Designing a minibinder against Streptomyces Lsr2

The target was the Lsr2 protein from Streptomyces, possibly a single domain of it: MPTYDPTTEARAVRELKRQRAKLSADKDAVTAARDALQEAIVRHLRERNAPPGEVSDHTPYDRNHVGVIARNAGVKPLRVKGQPAEVPVYDPEVVAAALAELDRLTTDFTKAEERESKTHIALQAAATQHYLDNHASAQTLADASEFDRNTIMRWGREARKKAAAGAS

The starting binder was: MFFFAALAKARTPESAERGVEVLARQIREIKQAGLEDSPLLPIVFRYYRAMLRRYRKAKRKQQ

Predicted complex (target, then binder):
Amino acid sequence: MPTYDPTTEARAVRELKRQRAKLSADKDAVTAARDALQEAIVRHLRERNAPPGEVSDHTPYDRNHVGVIARNAGVKPLRVKGQPAEVPVYDPEVVAAALAELDRLTTDFTKAEERESKTHIALQAAATQHYLDNHASAQTLADASEFDRNTIMRWGREARKKAAAGAS
Amino acid sequence: MFFFAALAKARTPESAERGVEVLARQIREIKQAGLEDSPLLPIVFRYYRAMLRRYRKAKRKQQ
Repeated sequence: MPTYDPTTEARAVRELKRQRAKLSADKDAVTAARDALQEAIVRHLRERNAPPGEVSDHTPYDRNHVGVIARNAGVKPLRVKGQPAEVPVYDPEVVAAALAELDRLTTDFTKAEERESKTHIALQAAATQHYLDNHASAQTLADASEFDRNTIMRWGREARKKAAAGAS
Repeated sequence: MFFFAALAKARTPESAERGVEVLARQIREIKQAGLEDSPLLPIVFRYYRAMLRRYRKAKRKQQ
């Protein structure tokens, strides 16, 4: 099985490189959307635009995670051991605007992650199928897809196992 | 396979419960598809935990 048709191999490599470039772009979009959401979380907590519990409810993060984000950005918590708790007075219009922005940014982040997930699945499926069809070596497919060679080989073994089990 | 966009809209106990069910199904589908060791699984778990939190909070406010 070490001899590969050059035309088939080149086409497989070209397809996988194209799909990896798309996945890399989708990963960059996720990072940008995450950063925008985290910046907004930090800003609204620093400015006391909305209660931390409501901020958390309009993001994919729990209250503790929102707290970690804020502390890492230097935002002073409302409760400090040994001090009276800060009790901000919230303006309902400011709260509504802050939560609407967080909803939009959470939606943007969620959609970016969904796109990345779909692109990852498509690339994994393509690399696995090219491996199963013997279009190129595992190393060639790994280089083109930027997945680990042993991971592609494992995906191939798992796919064969599932096909064998389904055939019974 | 994935449906993350509903997260921002699940504010009632009923819509939050449906969101939890969809994400739980997605977790099972990821595992069945051989994707359980990919970065996709941690992403879906984060949204699952967030949706579950919304469900519990919506139930308290309903009372």

All structures and outcomes here came from computer prediction, not measurement, and real binding may differ.

The first variant changed the binder's Phe2 to Val, Phe3 to Ala and Ala50 to Ile. Both N-terminal phenylalanines had grazed target Glu114, and Ala50 in helix 3 had just reached target Pro60. The ranking was essentially unchanged, so the starting design remained the template, the best design so far. Ile50 packed against Pro60 to no evident net benefit, while Val2 and Ala3 made no lasting contact.

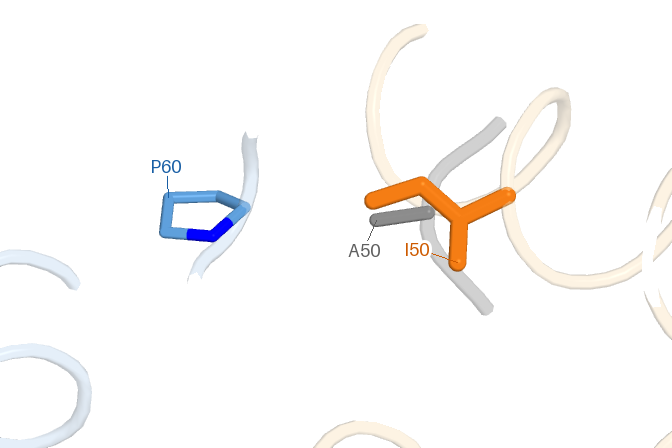
Ala50 to Ile beside target Pro60, with the old side chain gray, the new one orange and target residues blue. In every panel, a dashed line is a polar contact in that particular model; some don't hold up in repeat predictions, and the text doesn't count them.

Next came Phe4 to Lys, Leu7 to Ile and Tyr47 to Ala. In helix 1, Phe4 had rested on target Thr110 and Glu114, while Leu7 had no regular partner. Tyr47 in helix 3 had lain against target Pro60 and hydrogen-bonded to Thr110. This variant ranked far lower and could not be placed reliably on the target, plausibly because both aromatic rings were gone.

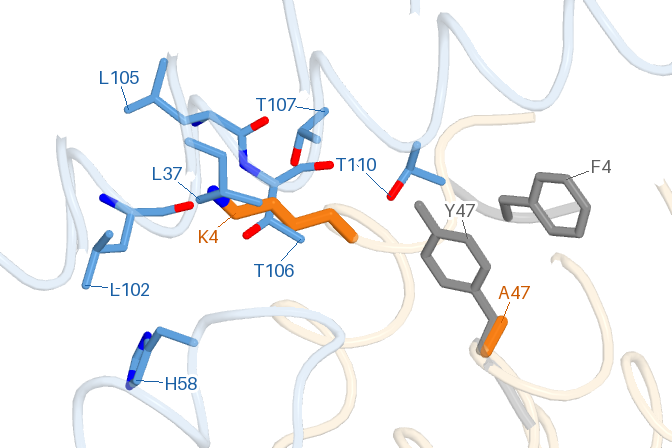
Phe4 to Lys and Tyr47 to Ala, overlaid on the template's pose near target Thr106, Thr107 and Thr110.

Ser38 to Ala and Ile43 to Leu altered a loop residue touching target His120 and a helix 3 residue touching target Glu113. The result was predicted to bind more weakly. Both replacements kept those contacts, and binder Phe4 and Ala5 gained backbone hydrogen bonds to target Glu114, so the contacts did not explain the decline.

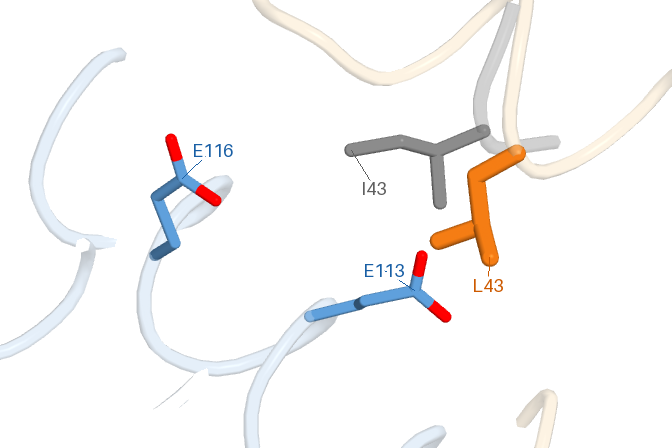
Ile43 to Leu beside target Glu113 and Glu116.

Another variant combined Phe3 to Asp, Leu7 to His and Gln32 to Gly. Phe3 had brushed target Glu114, Leu7 had been unengaged, and Gln32 in helix 2 had made a backbone hydrogen bond with target Lys162. It ranked lower. Neither His7 nor Gly32 held a contact, and Asp3 put a negative charge near Glu114. Repulsion may have contributed, as may glycine's tendency to loosen helices.

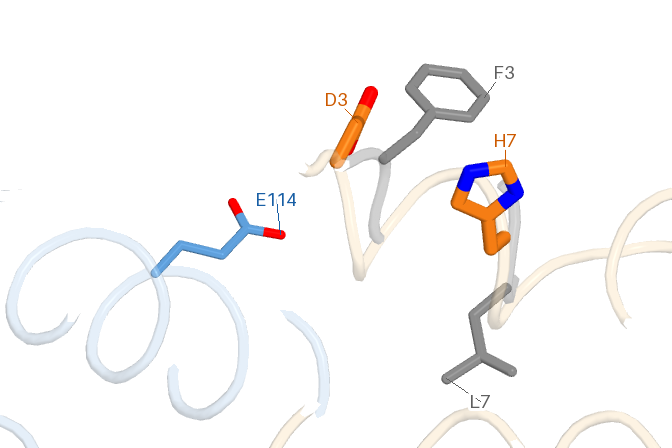
Leu7 to His and Phe3 to Asp with target Glu114, the template overlaid on the variant's pose.

Ile30 to Leu, at a helix 2 position without a target partner, was paired with Asp37 to Leu, at a loop position salt-bridged to target Arg154. A much weaker binder was expected, and no dependable binding arrangement emerged. Leucine may have been a poor neighbor for the charged arginine.

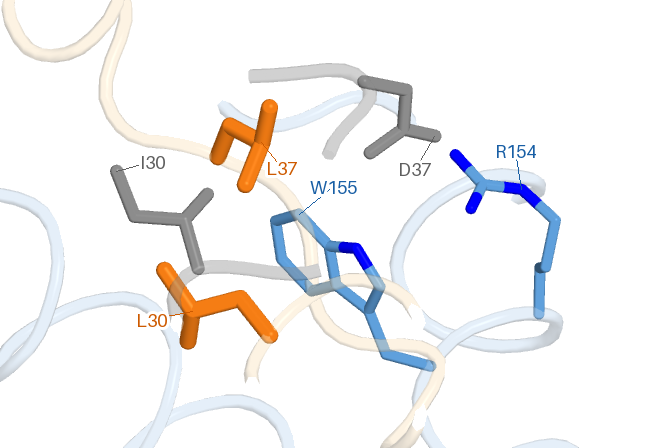
Asp37 to Leu and Ile30 to Leu, overlaid on the template's pose with target Arg154 and Trp155.

The starting design then received Leu7 to Phe and Ile43 to Arg. Leu7 had lacked a stable contact, and Ile43 had only leaned on target Glu113. Predicted to bind far more tightly, this variant became the template. Phe7 reached target Thr59, Pro60 and Thr106. Arg43 formed salt bridges with target Glu113 and Glu116 and hydrogen bonds with Ser117 and the Glu113 backbone. Binder Arg53 also bonded to the Pro60 backbone. The ring probably filled unused space while arginine complemented an acidic patch, though their contributions were not separated.

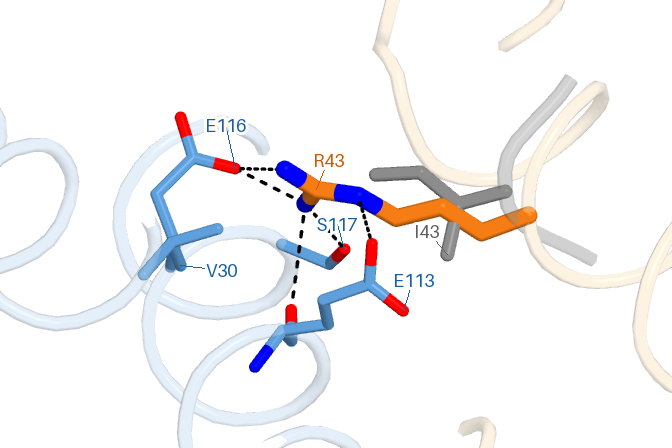
Ile43 to Arg among target Val30, Glu113, Glu116 and Ser117.

On this template, Phe2 to Gln accompanied Arg43 to His. Phe2 had skimmed target Glu114 and Lys118, and Arg43 had bridged target Glu113 and Glu116. The variant ranked much lower. Gln2 still grazed Glu114, and His43 hydrogen-bonded to Glu113 but formed no salt bridge. Histidine, shorter and mostly neutral, likely could not span the acidic patch.

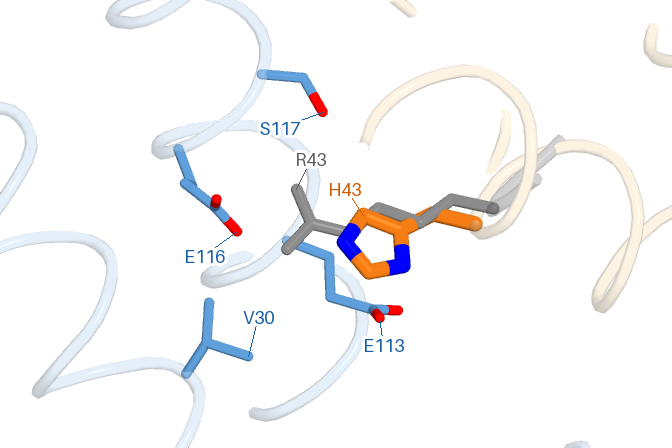
Arg43 to His near target Glu113, Glu116 and Ser117.

Arg11 to Val and Lys57 to Tyr followed. Loop residue Arg11 had hydrogen-bonded to target His58 and the Asp57 backbone, and binder Lys57 in helix 3 had salt-bridged to that aspartate. Weaker binding was predicted. Neither replacement engaged the target, and binder Phe7 lost its packing, suggesting that one or both basic residues had helped seat this end.

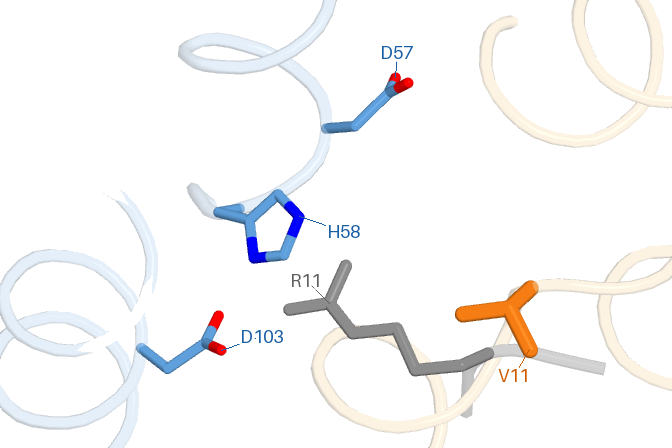
Arg11 to Val with target Asp57, His58 and Asp103.

The next changes were Phe4 to Arg, Arg43 to Asn and Tyr47 to Lys. All the old residues had touched target Glu113, with both rings also covering target Thr110. The design was expected to be a far weaker binder, and its position on the target was uncertain. Removing aromatic packing and salt bridges together probably dismantled the center of the interface.

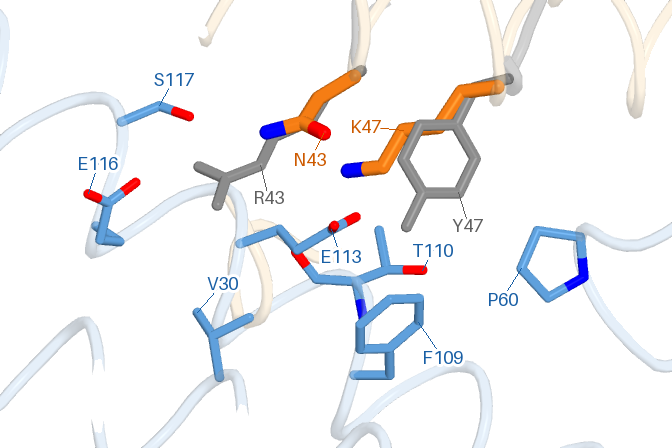
Tyr47 to Lys and Arg43 to Asn, overlaid on the template's pose by target Pro60, Thr110, Glu113 and Glu116.

In helix 3, Ala50 to Val was tried with Arg54 to Tyr. Ala50 had sat against target Pro60, and Arg54 had hydrogen-bonded to the backbone of target Asp57. The pair ranked lower. Both contacts survived, but binder Arg53 traded its bond to Pro60 for a salt bridge with Asp57, and binder Lys57 stopped packing there. The bulkier shapes may have displaced their neighbors.

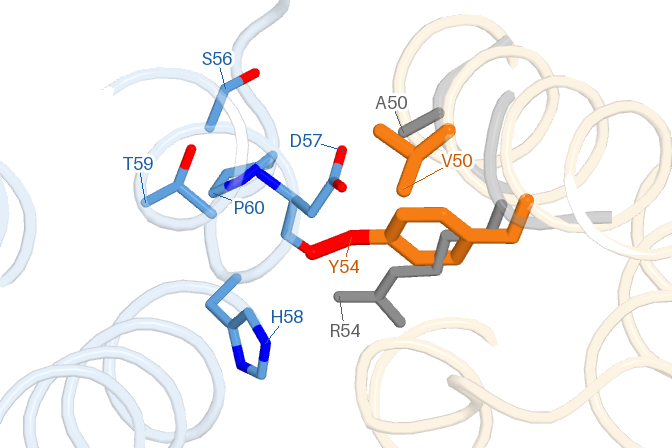
Arg54 to Tyr and Ala50 to Val along target Ser56 through Pro60.

Arg11 to Ala and Asp37 to Glu altered the loops, where Arg11 had held target Asp57 and His58, and Asp37 had held target Arg154 and Trp155. This variant was predicted to bind more weakly. Glu37 kept the Arg154 salt bridge without the Trp155 hydrogen bond, and Ala11 fell out of contact. Either loss could have mattered.

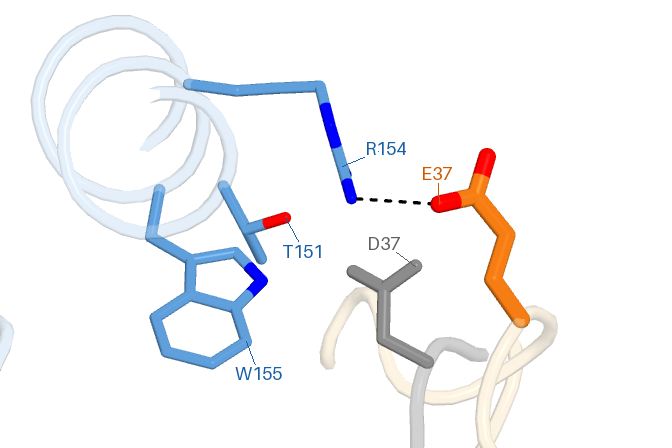
Asp37 to Glu near target Thr151, Arg154 and Trp155.

Arg11 to Lys, Leu35 to Lys and Tyr47 to Arg came together. Arg11 had met target Asp57 and His58, loop residue Leu35 target Ile121, and Tyr47 target Pro60, Thr110 and Glu113. The ranking was far lower, with no trustworthy model of the complex. Arginine may have been unable to mimic tyrosine's ring and hydroxyl, though the lysines could share the blame.

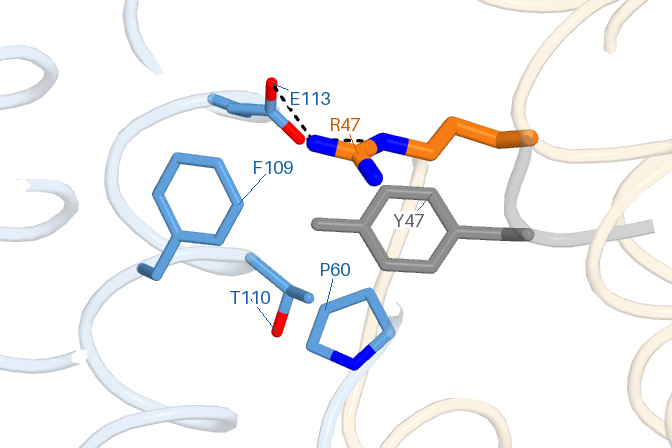
Tyr47 to Arg among target Pro60, Phe109, Thr110 and Glu113.

A further variant made the changes Leu35 to Gly, Leu40 to Arg and Tyr47 to Asp. Leu35 had covered target Ile121, Leu40 in helix 3 target Ser117, and Tyr47 had bonded to target Thr110 and Glu113. Much weaker binding was expected, and the binder could not be positioned with confidence. Lost packing and an acid facing Glu113 were plausible causes.

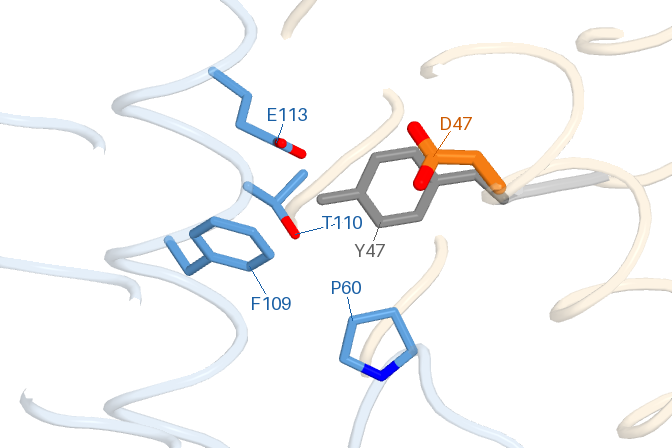
Tyr47 to Asp, overlaid on the template's pose by target Pro60, Phe109, Thr110 and Glu113.

Phe4 to Asn, Leu35 to Lys and Pro39 to Val were then combined. Phe4 had spanned target Thr110, Glu113 and Glu114, Leu35 had touched target Ile121, and Pro39, early in helix 3, target His120. The design ranked lower. Val39 stayed on His120, but Asn4 reached only Thr110 and Lys35 found no partner, so reduced hydrophobic packing was a likely cause.

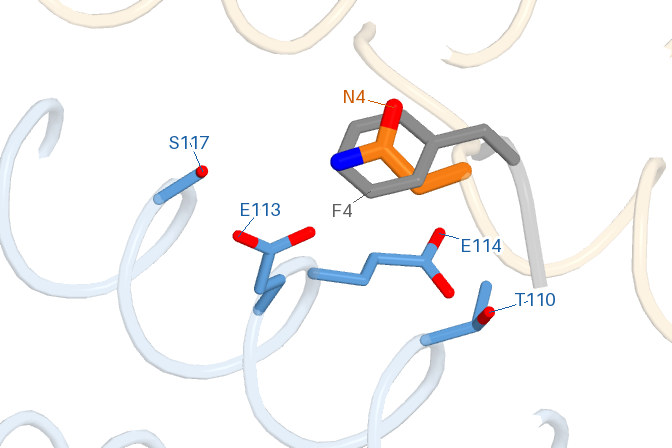
Phe4 to Asn beside target Thr110, Glu113, Glu114 and Ser117.

Phe3 to His, Asp37 to Trp and Leu40 to Tyr came next. Phe3 had lain on target Glu114 and Lys118, Asp37 had bonded to target Arg154 and Trp155, and Leu40 had touched target Ser117. The variant was predicted to bind far more weakly and had no reliable placement. The large rings may have crowded the interface.

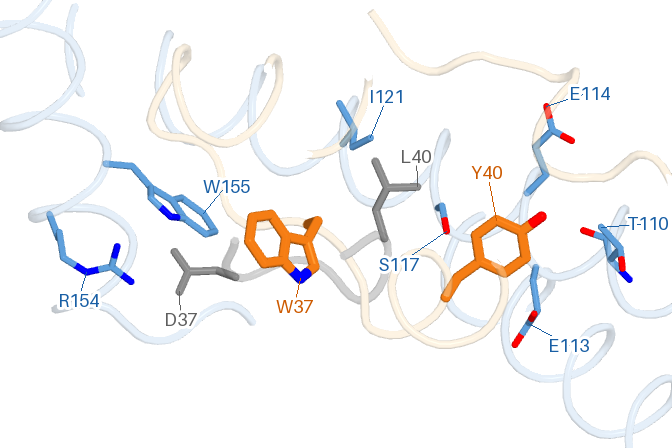
Asp37 to Trp and Leu40 to Tyr, overlaid on the template's pose near target Ser117, Ile121, Arg154 and Trp155.

Arg18 to Glu was joined by Leu35 to Asp and Pro39 to Tyr. Arg18 in helix 2 had made no lasting contact, Leu35 had rested on target Ile121, and Pro39 on target His120. This variant was expected to be a stronger binder and became the template. Glu18 remained unengaged. Asp35 hydrogen-bonded to target His120 and Trp155 and packed against Gln124, while Tyr39 hydrogen-bonded to target Lys27, Glu116 and His120. Binder Gly34 gained a backbone bond with target Arg154. Together, this polar network apparently outweighed the loss of binder Asp37's bonds to Arg154 and Trp155.

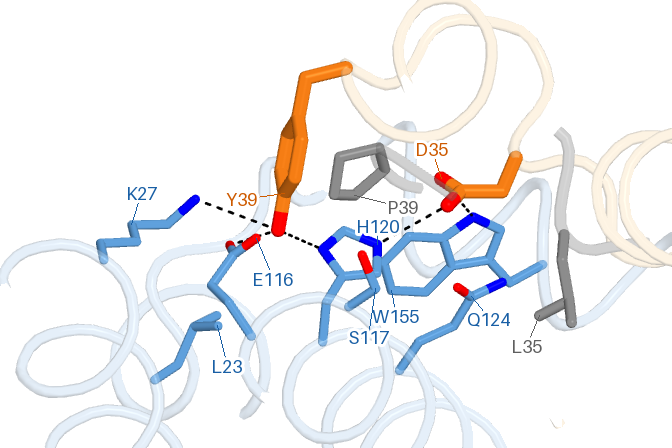
Pro39 to Tyr and Leu35 to Asp among target Lys27, Glu116, His120, Gln124 and Trp155.

That variant was the best overall and ranked far higher than the start, with a confidently predicted interface. It carried Leu7 to Phe, Arg18 to Glu, Leu35 to Asp, Pro39 to Tyr and Ile43 to Arg: MFFFAAFAKARTPESAEEGVEVLARQIREIKQAGDEDSYLLPRVFRYYRAMLRRYRKAKRKQQ

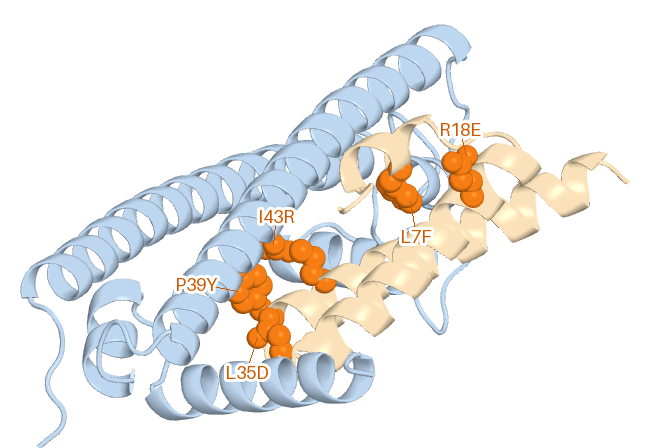
The final complex, with the target pale blue, the binder pale orange and side chains differing from the start as orange spheres.

The predictions favored aromatic side chains at binder positions 4, 7 and 47, covering the target around Pro60, Thr106 and Thr110, and a long, positive side chain at 43 facing target Glu113 and Glu116. At one end they favored basic residues at binder positions 11, 54 and 57, near target Asp103 and Asp57. At the other they favored the hydrogen-bonding binder pair Asp35 and Tyr39 around target His120, with binder Leu40 packed alongside. They argued against replacing the binder's Phe4, Arg43 or Tyr47, putting an acid next to target Glu114, or placing bulky hydrophobic residues at binder position 37. Every variant combined several changes, so each preference at a single position remained an inference.